# Substitutions in a Minibinder Against a Streptomyces DUF7739 Protein

The target is a DUF7739 domain-containing protein from Streptomyces.

Target sequence: MTTGIRISHSTGQTRSALTISNLGQQLAHVLPARDWRKIQHLFGGRFADIAHIPSREAGKIADILCKAAGDRRMPSEWADLARLFADAGHRAARSGQTWTWE

Starting binder sequence: MTMFEKLLALLRRYKARGASERAYYDFMDDFFDLLDELDDAGAPESDEEFFFGVYYANFEAGADLDKWARRLDESIRATEERMAAQ

All structures and binding effects described here are computed rather than measured, so however reasonable they seem, they remain predictions.

## 1. Asp39Lys

The calculation strongly disfavors Asp39Lys, in binder helix 2, relative to the starting design, which remains the parent sequence. The aspartate forms salt bridges with target Arg34 and Lys38, despite lying near target Asp35. The mutant cannot be placed reliably, plausibly because lysine brings a positive charge against basic neighbors.

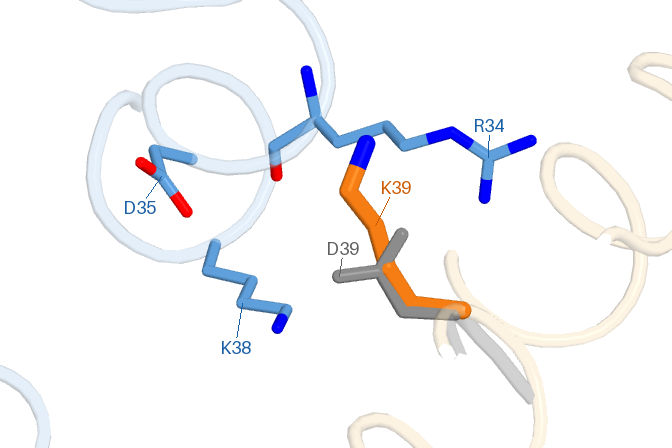
Asp39Lys laid onto the parent's pose, with the old side chain gray, the new one orange, and target Arg34, Asp35 and Lys38 blue. Each close-up shows one of several predicted models, with close polar atoms joined by dashes; only those that persist from model to model count as bonds in the text.

## 2. Phe59Ser

Phe59Ser, in binder helix 3, is also heavily disfavored. The phenylalanine ring rests against target His41, Phe47 and Ala51. No dependable binding mode emerges with serine, which is probably too small and polar to cover this patch.

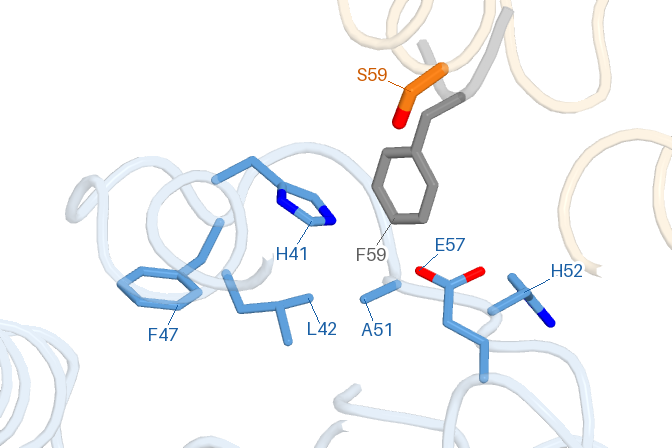
Phe59Ser beside target His41, Leu42, Phe47 and Ala51.

## 3. Phe59Gln

The Phe59Gln mutant is disfavored by a wide margin. Glutamine reaches farther than serine, yet the arrangement of the complex is again uncertain. Length alone apparently cannot replace a flat, nonpolar ring against target His41 and Phe47.

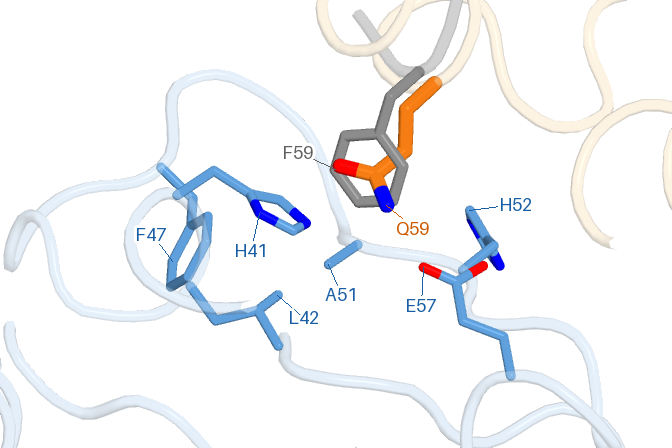
Phe59Gln beside target His41, Leu42, Phe47 and Ala51.

## 4. Ala63Leu

Ala63Leu is favored by the calculation and enters the parent sequence. Alanine, in the loop after binder helix 3, has no lasting contact with the target, whereas leucine reaches target His52. Binder Tyr25 also gains a hydrogen bond to that histidine. The longer nonpolar side chain likely helps by extending the packed surface.

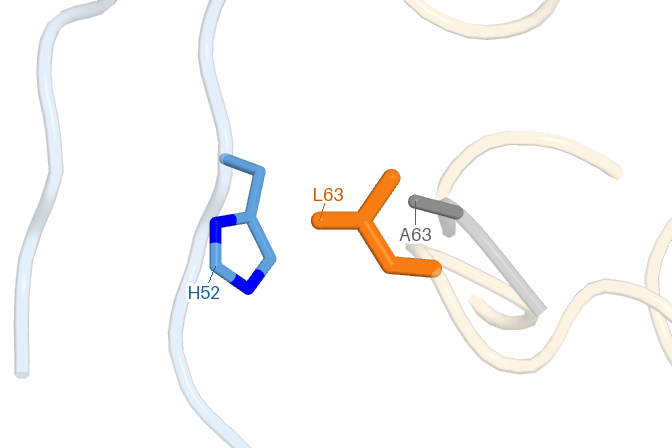
Ala63Leu with target His52.

## 5. Asp29Tyr

Asp29Tyr, in binder helix 2, is strongly disfavored. The aspartate lies against target Pro54, pairs with the charge of target Arg56, and hydrogen-bonds to the backbone of Arg56 and Glu57. The mutant yields no trustworthy complex, suggesting that a bulky, neutral ring cannot stand in for this compact carboxylate.

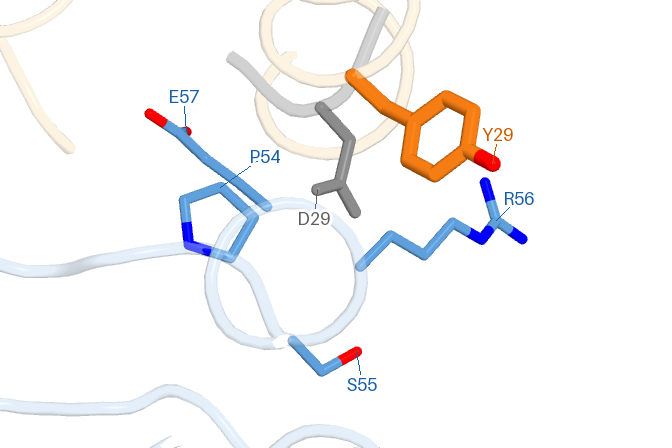
Asp29Tyr with target Pro54, Ser55, Arg56 and Glu57.

## 6. Asp30His

The calculation is essentially indifferent to Asp30His, and the parent sequence keeps its aspartate. A salt bridge from helix 2 to target Arg56 gives way to a glancing contact, while binder Tyr25 picks up packing against target Ile53. The bridge may be dispensable because binder Asp29 and Asp33 also engage that arginine.

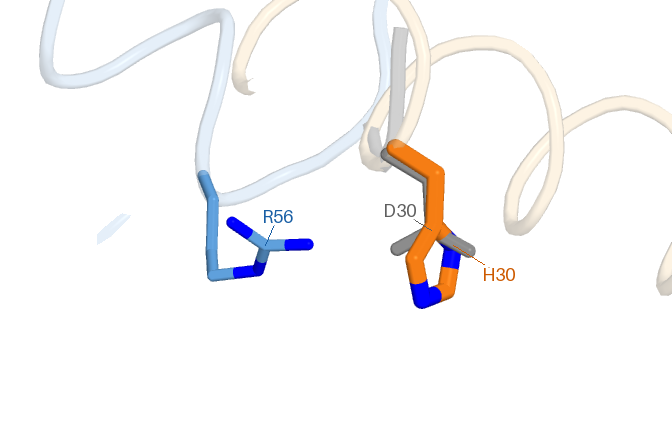
Asp30His with target Arg56.

## 7. Phe52Ile

Phe52Ile is disfavored by a large margin. From helix 3, phenylalanine spans target Arg37 and Lys38, but isoleucine reaches only Lys38. Binder Leu35 gains contact with that lysine, while binder Asp39 loses its salt bridge to target Arg34. The broad ring seems better suited to covering the aliphatic stems of the basic side chains.

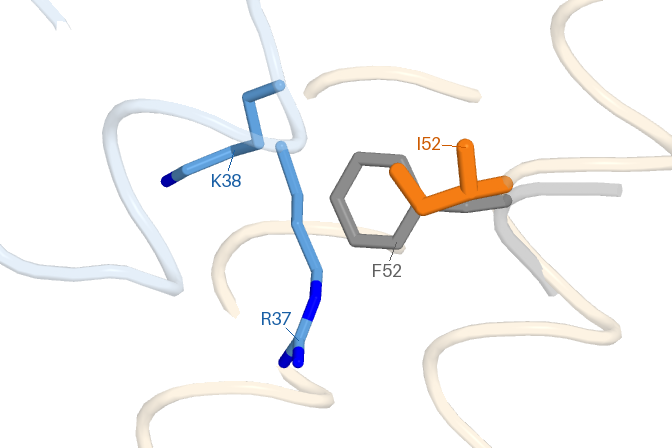
Phe52Ile with target Arg37 and Lys38.

## 8. Tyr25Thr

The calculation disfavors Tyr25Thr, in binder helix 2. Tyrosine hydrogen-bonds to target His52 and lies against His52, Pro54 and Thr98, of which threonine retains only Pro54. A short, polar, β-branched residue may be a poor partner for the proline and may also suit the helix less well.

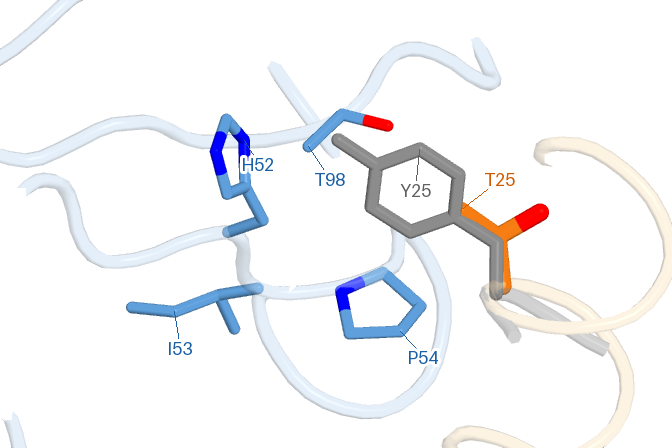
Tyr25Thr among target His52, Ile53, Pro54 and Thr98.

## 9. Phe32Trp

Phe32Trp, also in helix 2, is heavily disfavored. Tryptophan keeps the contacts with target Lys38, Glu57 and Lys60 and adds Ile61, while binder Phe59 gains target Ile53. However, binder Asp29 loses its salt bridge to target Arg56 and its hydrogen bonds to the target backbone. The larger ring probably displaces this polar anchor, at a cost the added packing cannot repay.

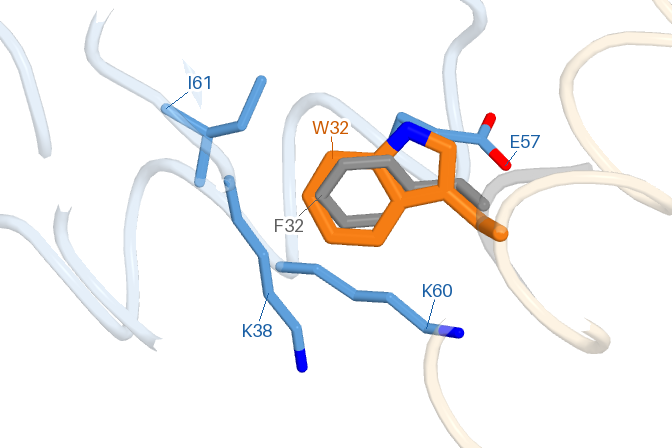
Phe32Trp among target Lys38, Glu57, Lys60 and Ile61.

## 10. Leu63Tyr

Leu63Tyr is strongly disfavored, so leucine stays in the loop. Either side chain contacts target His52, but in the mutant, binder Phe59 no longer touches target Leu42. Tyrosine may disturb the seating of that nearby ring, although so modest a change hardly explains the size of the penalty.

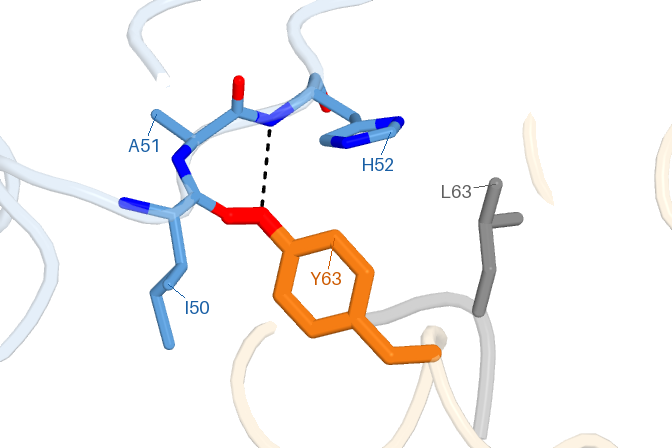
Leu63Tyr beside target Ile50, Ala51 and His52.

## 11. Phe59Thr

The calculation sharply disfavors Phe59Thr. In the parent, the ring nestles among target His41, Leu42, Phe47 and Ala51, whereas the mutant has no well-defined placement. Together with serine and glutamine, threonine suggests that this site needs a large hydrophobic side chain.

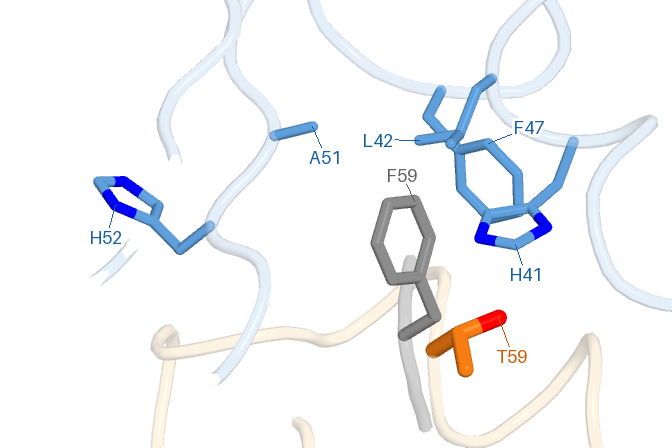
Phe59Thr beside target His41, Leu42, Phe47 and Ala51.

## 12. Glu45Trp

Glu45Trp, in binder helix 3, is disfavored. A salt bridge to target Arg37 is exchanged for packing against the same residue. Indole rings can stack well on arginine, but here the complementary charge appears to be worth more.

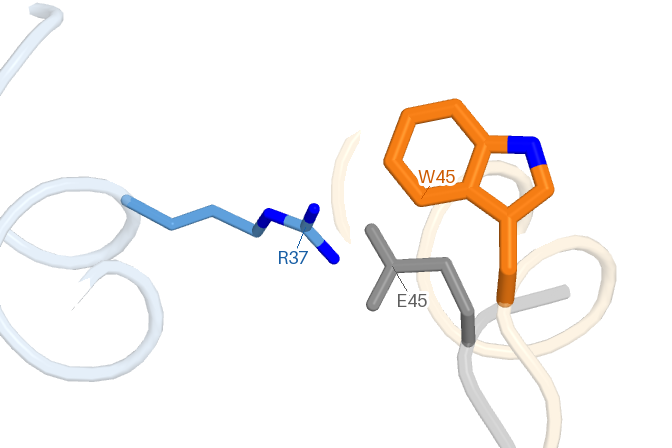
Glu45Trp with target Arg37.

## 13. Glu48Thr

The calculation favors Glu48Thr, which joins Ala63Leu in the parent sequence. This helix 3 glutamate also forms a salt bridge with target Arg37, and threonine rests against the arginine instead. The contacts alone do not explain the gain, though with binder Glu45 already supplying a countercharge, a compact neutral neighbor may cost less to bury.

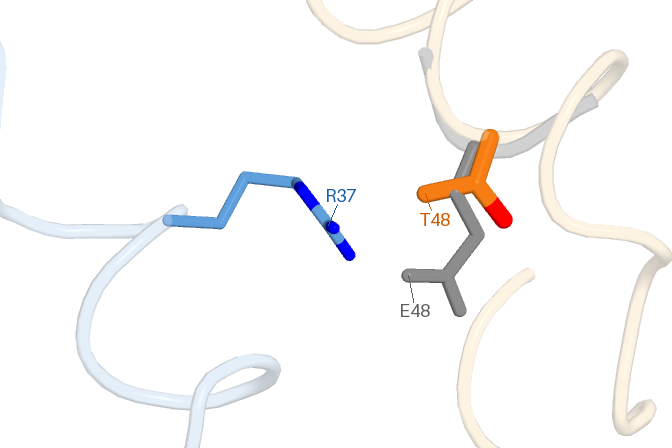
Glu48Thr with target Arg37.

## 14. Glu45Gln

Against the updated parent sequence, Glu45Gln is disfavored. The salt bridge to target Arg37 disappears, glutamine finds no stable partner on the target, and binder Tyr56 loses contact with target Gln40. Since glutamine is close to glutamate in size, this result, like that for tryptophan, points to the negative charge as the useful feature.

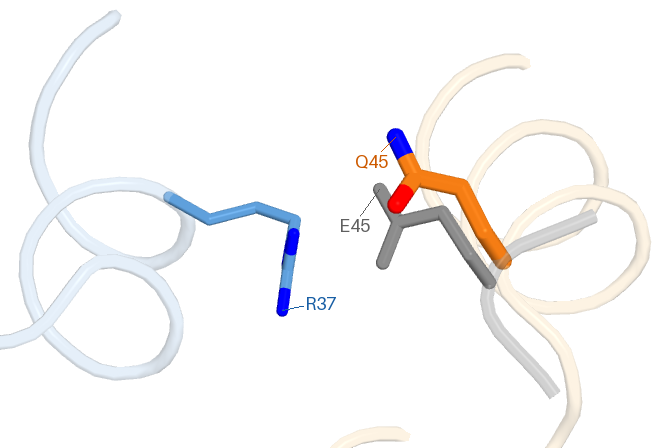
Glu45Gln with target Arg37.

## 15. Asp33Lys

Asp33Lys, a charge reversal in helix 2, is heavily disfavored. Aspartate pairs with target Arg56 and Lys60, while lysine merely leans on Arg56. Binder Asp29 also loses its hydrogen bonds to the target backbone, and binder Asp30 its salt bridge to that arginine. A positive charge here probably unsettles the surrounding polar network.

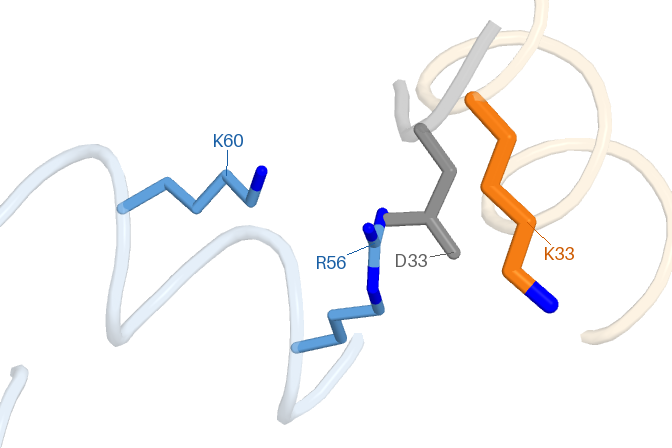
Asp33Lys with target Arg56 and Lys60.

## 16. Asp29Tyr

On the Glu48Thr+Ala63Leu background, Asp29Tyr is again strongly disfavored. The parent's aspartate still holds the side chain of target Arg56 and the backbone of Arg56 and Glu57. The mutant's position on the target is unresolved, consistent with a continued dependence on those bonds.

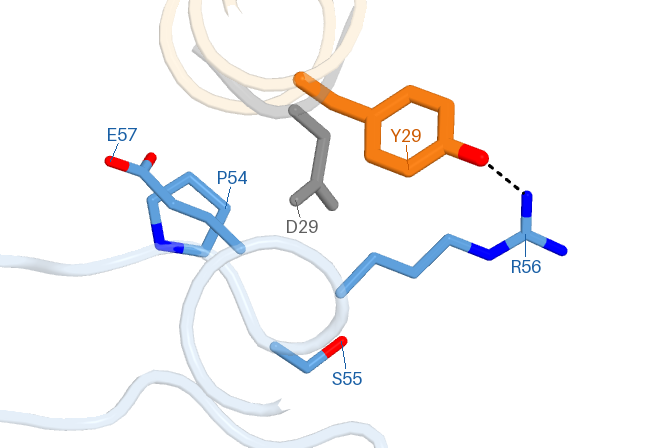
Asp29Tyr beside target Pro54, Ser55, Arg56 and Glu57.

## 17. Tyr25Leu

Tyr25Leu is favored by the calculation and is carried forward. Leucine keeps contact with target Pro54 but gives up the hydrogen bond to target His52 and the packing against His52, Ile53 and Thr98. Threonine keeps the same contact and is disfavored, so contacts do not account for the difference. Leucine's hydrophobicity and strong helical preference are plausible reasons.

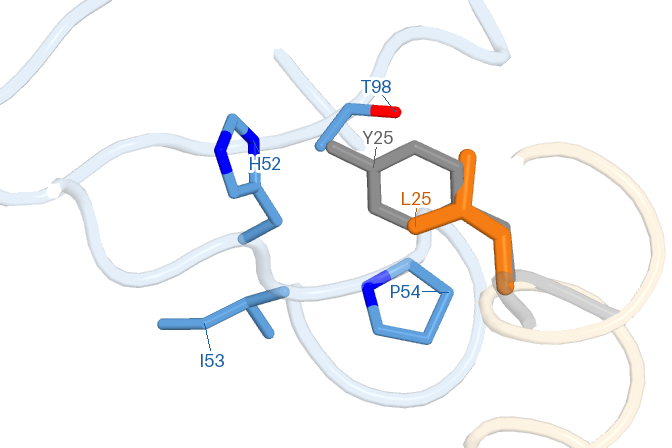
Tyr25Leu among target His52, Ile53, Pro54 and Thr98.

## 18. Asp29Tyr

With Leu25 in the parent sequence, Asp29Tyr remains disfavored by a wide margin. This time tyrosine can be placed, lying against target Pro54, Arg56 and Glu57 with a hydrogen bond to Arg56. The aspartate's salt bridge and backbone bonds are gone, however. Binder Asp30 and Asp33 also lose their bridges to target Arg56, and binder Asp36 its packing against target Lys60. The ring seems to fit only at its neighbors' expense.

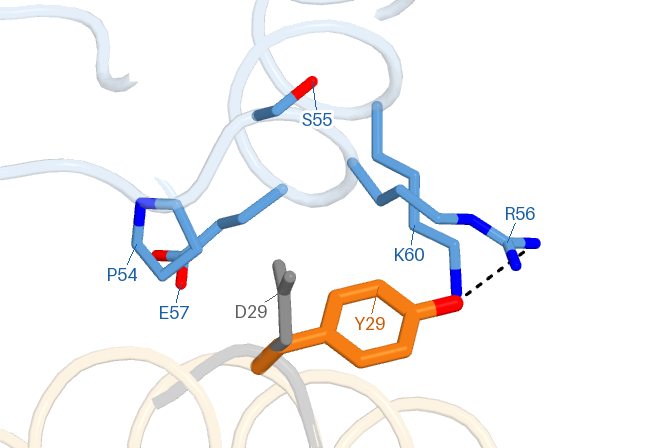
Asp29Tyr with target Pro54, Arg56, Glu57 and Lys60.

## 19. Phe4Leu

Phe4Leu is neither favored nor disfavored to any clear degree, and is not retained. Neither side chain makes a persistent target contact from binder helix 1, which probably explains the tolerance.

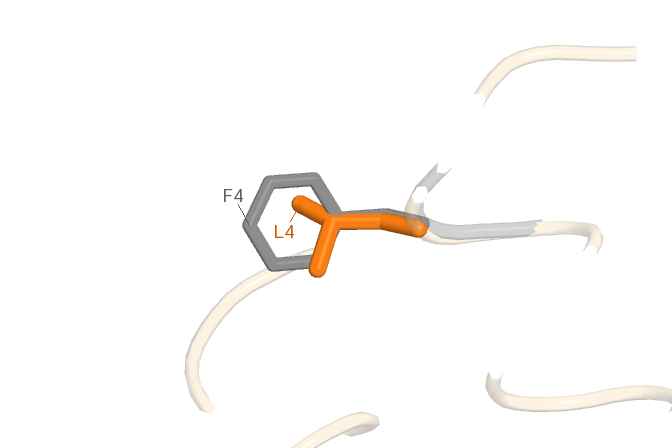
Phe4Leu, with no target residue near enough to be drawn.

## The resulting design

The best design overall is Tyr25Leu+Glu48Thr+Ala63Leu. The calculation strongly favors it over the starting design, and its interface is predicted with confidence.

Final binder sequence: MTMFEKLLALLRRYKARGASERAYLDFMDDFFDLLDELDDAGAPESDTEFFFGVYYANFEAGLDLDKWARRLDESIRATEERMAAQ

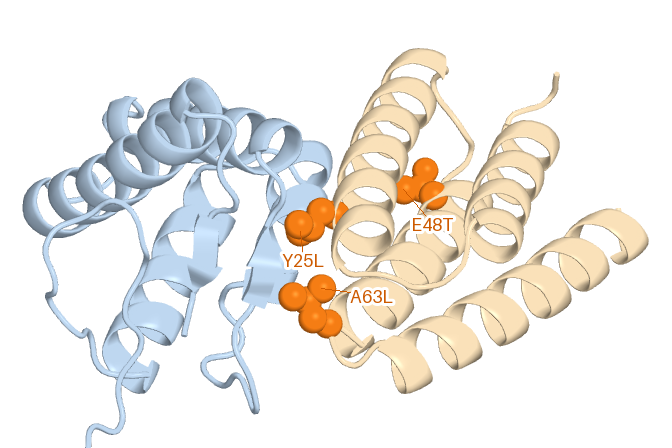
The final complex, with the target pale blue, the binder pale orange, and the side chains from Tyr25Leu+Glu48Thr+Ala63Leu as orange spheres.

## What the target wants from a binder

The predictions favor an acidic face against the target's basic side chains. Binder Asp29 holds target Arg56 and the adjacent backbone, Asp33 pairs with target Arg56 and Lys60, Asp39 with target Arg34 and Lys38, and Glu45 with target Arg37. Not every acid is needed: binder position 30 tolerates histidine, and threonine is preferred at 48.

The predicted packing rests on binder phenylalanines, with Phe32 against target Lys38, Glu57 and Lys60, Phe52 across target Arg37 and Lys38, and Phe59 on target His41, Leu42 and Ala51. Leucine is the favored side chain among those tried at binder position 25, against target Pro54, and at 63, against target His52.

The calculation argues against lysine at binder positions 33 and 39, loss of charge at 45, smaller polar residues at 25 and 59, and isoleucine at 52. It also penalizes added aromatic bulk at 29, 32 and 63, even where the larger ring keeps or extends its own packing.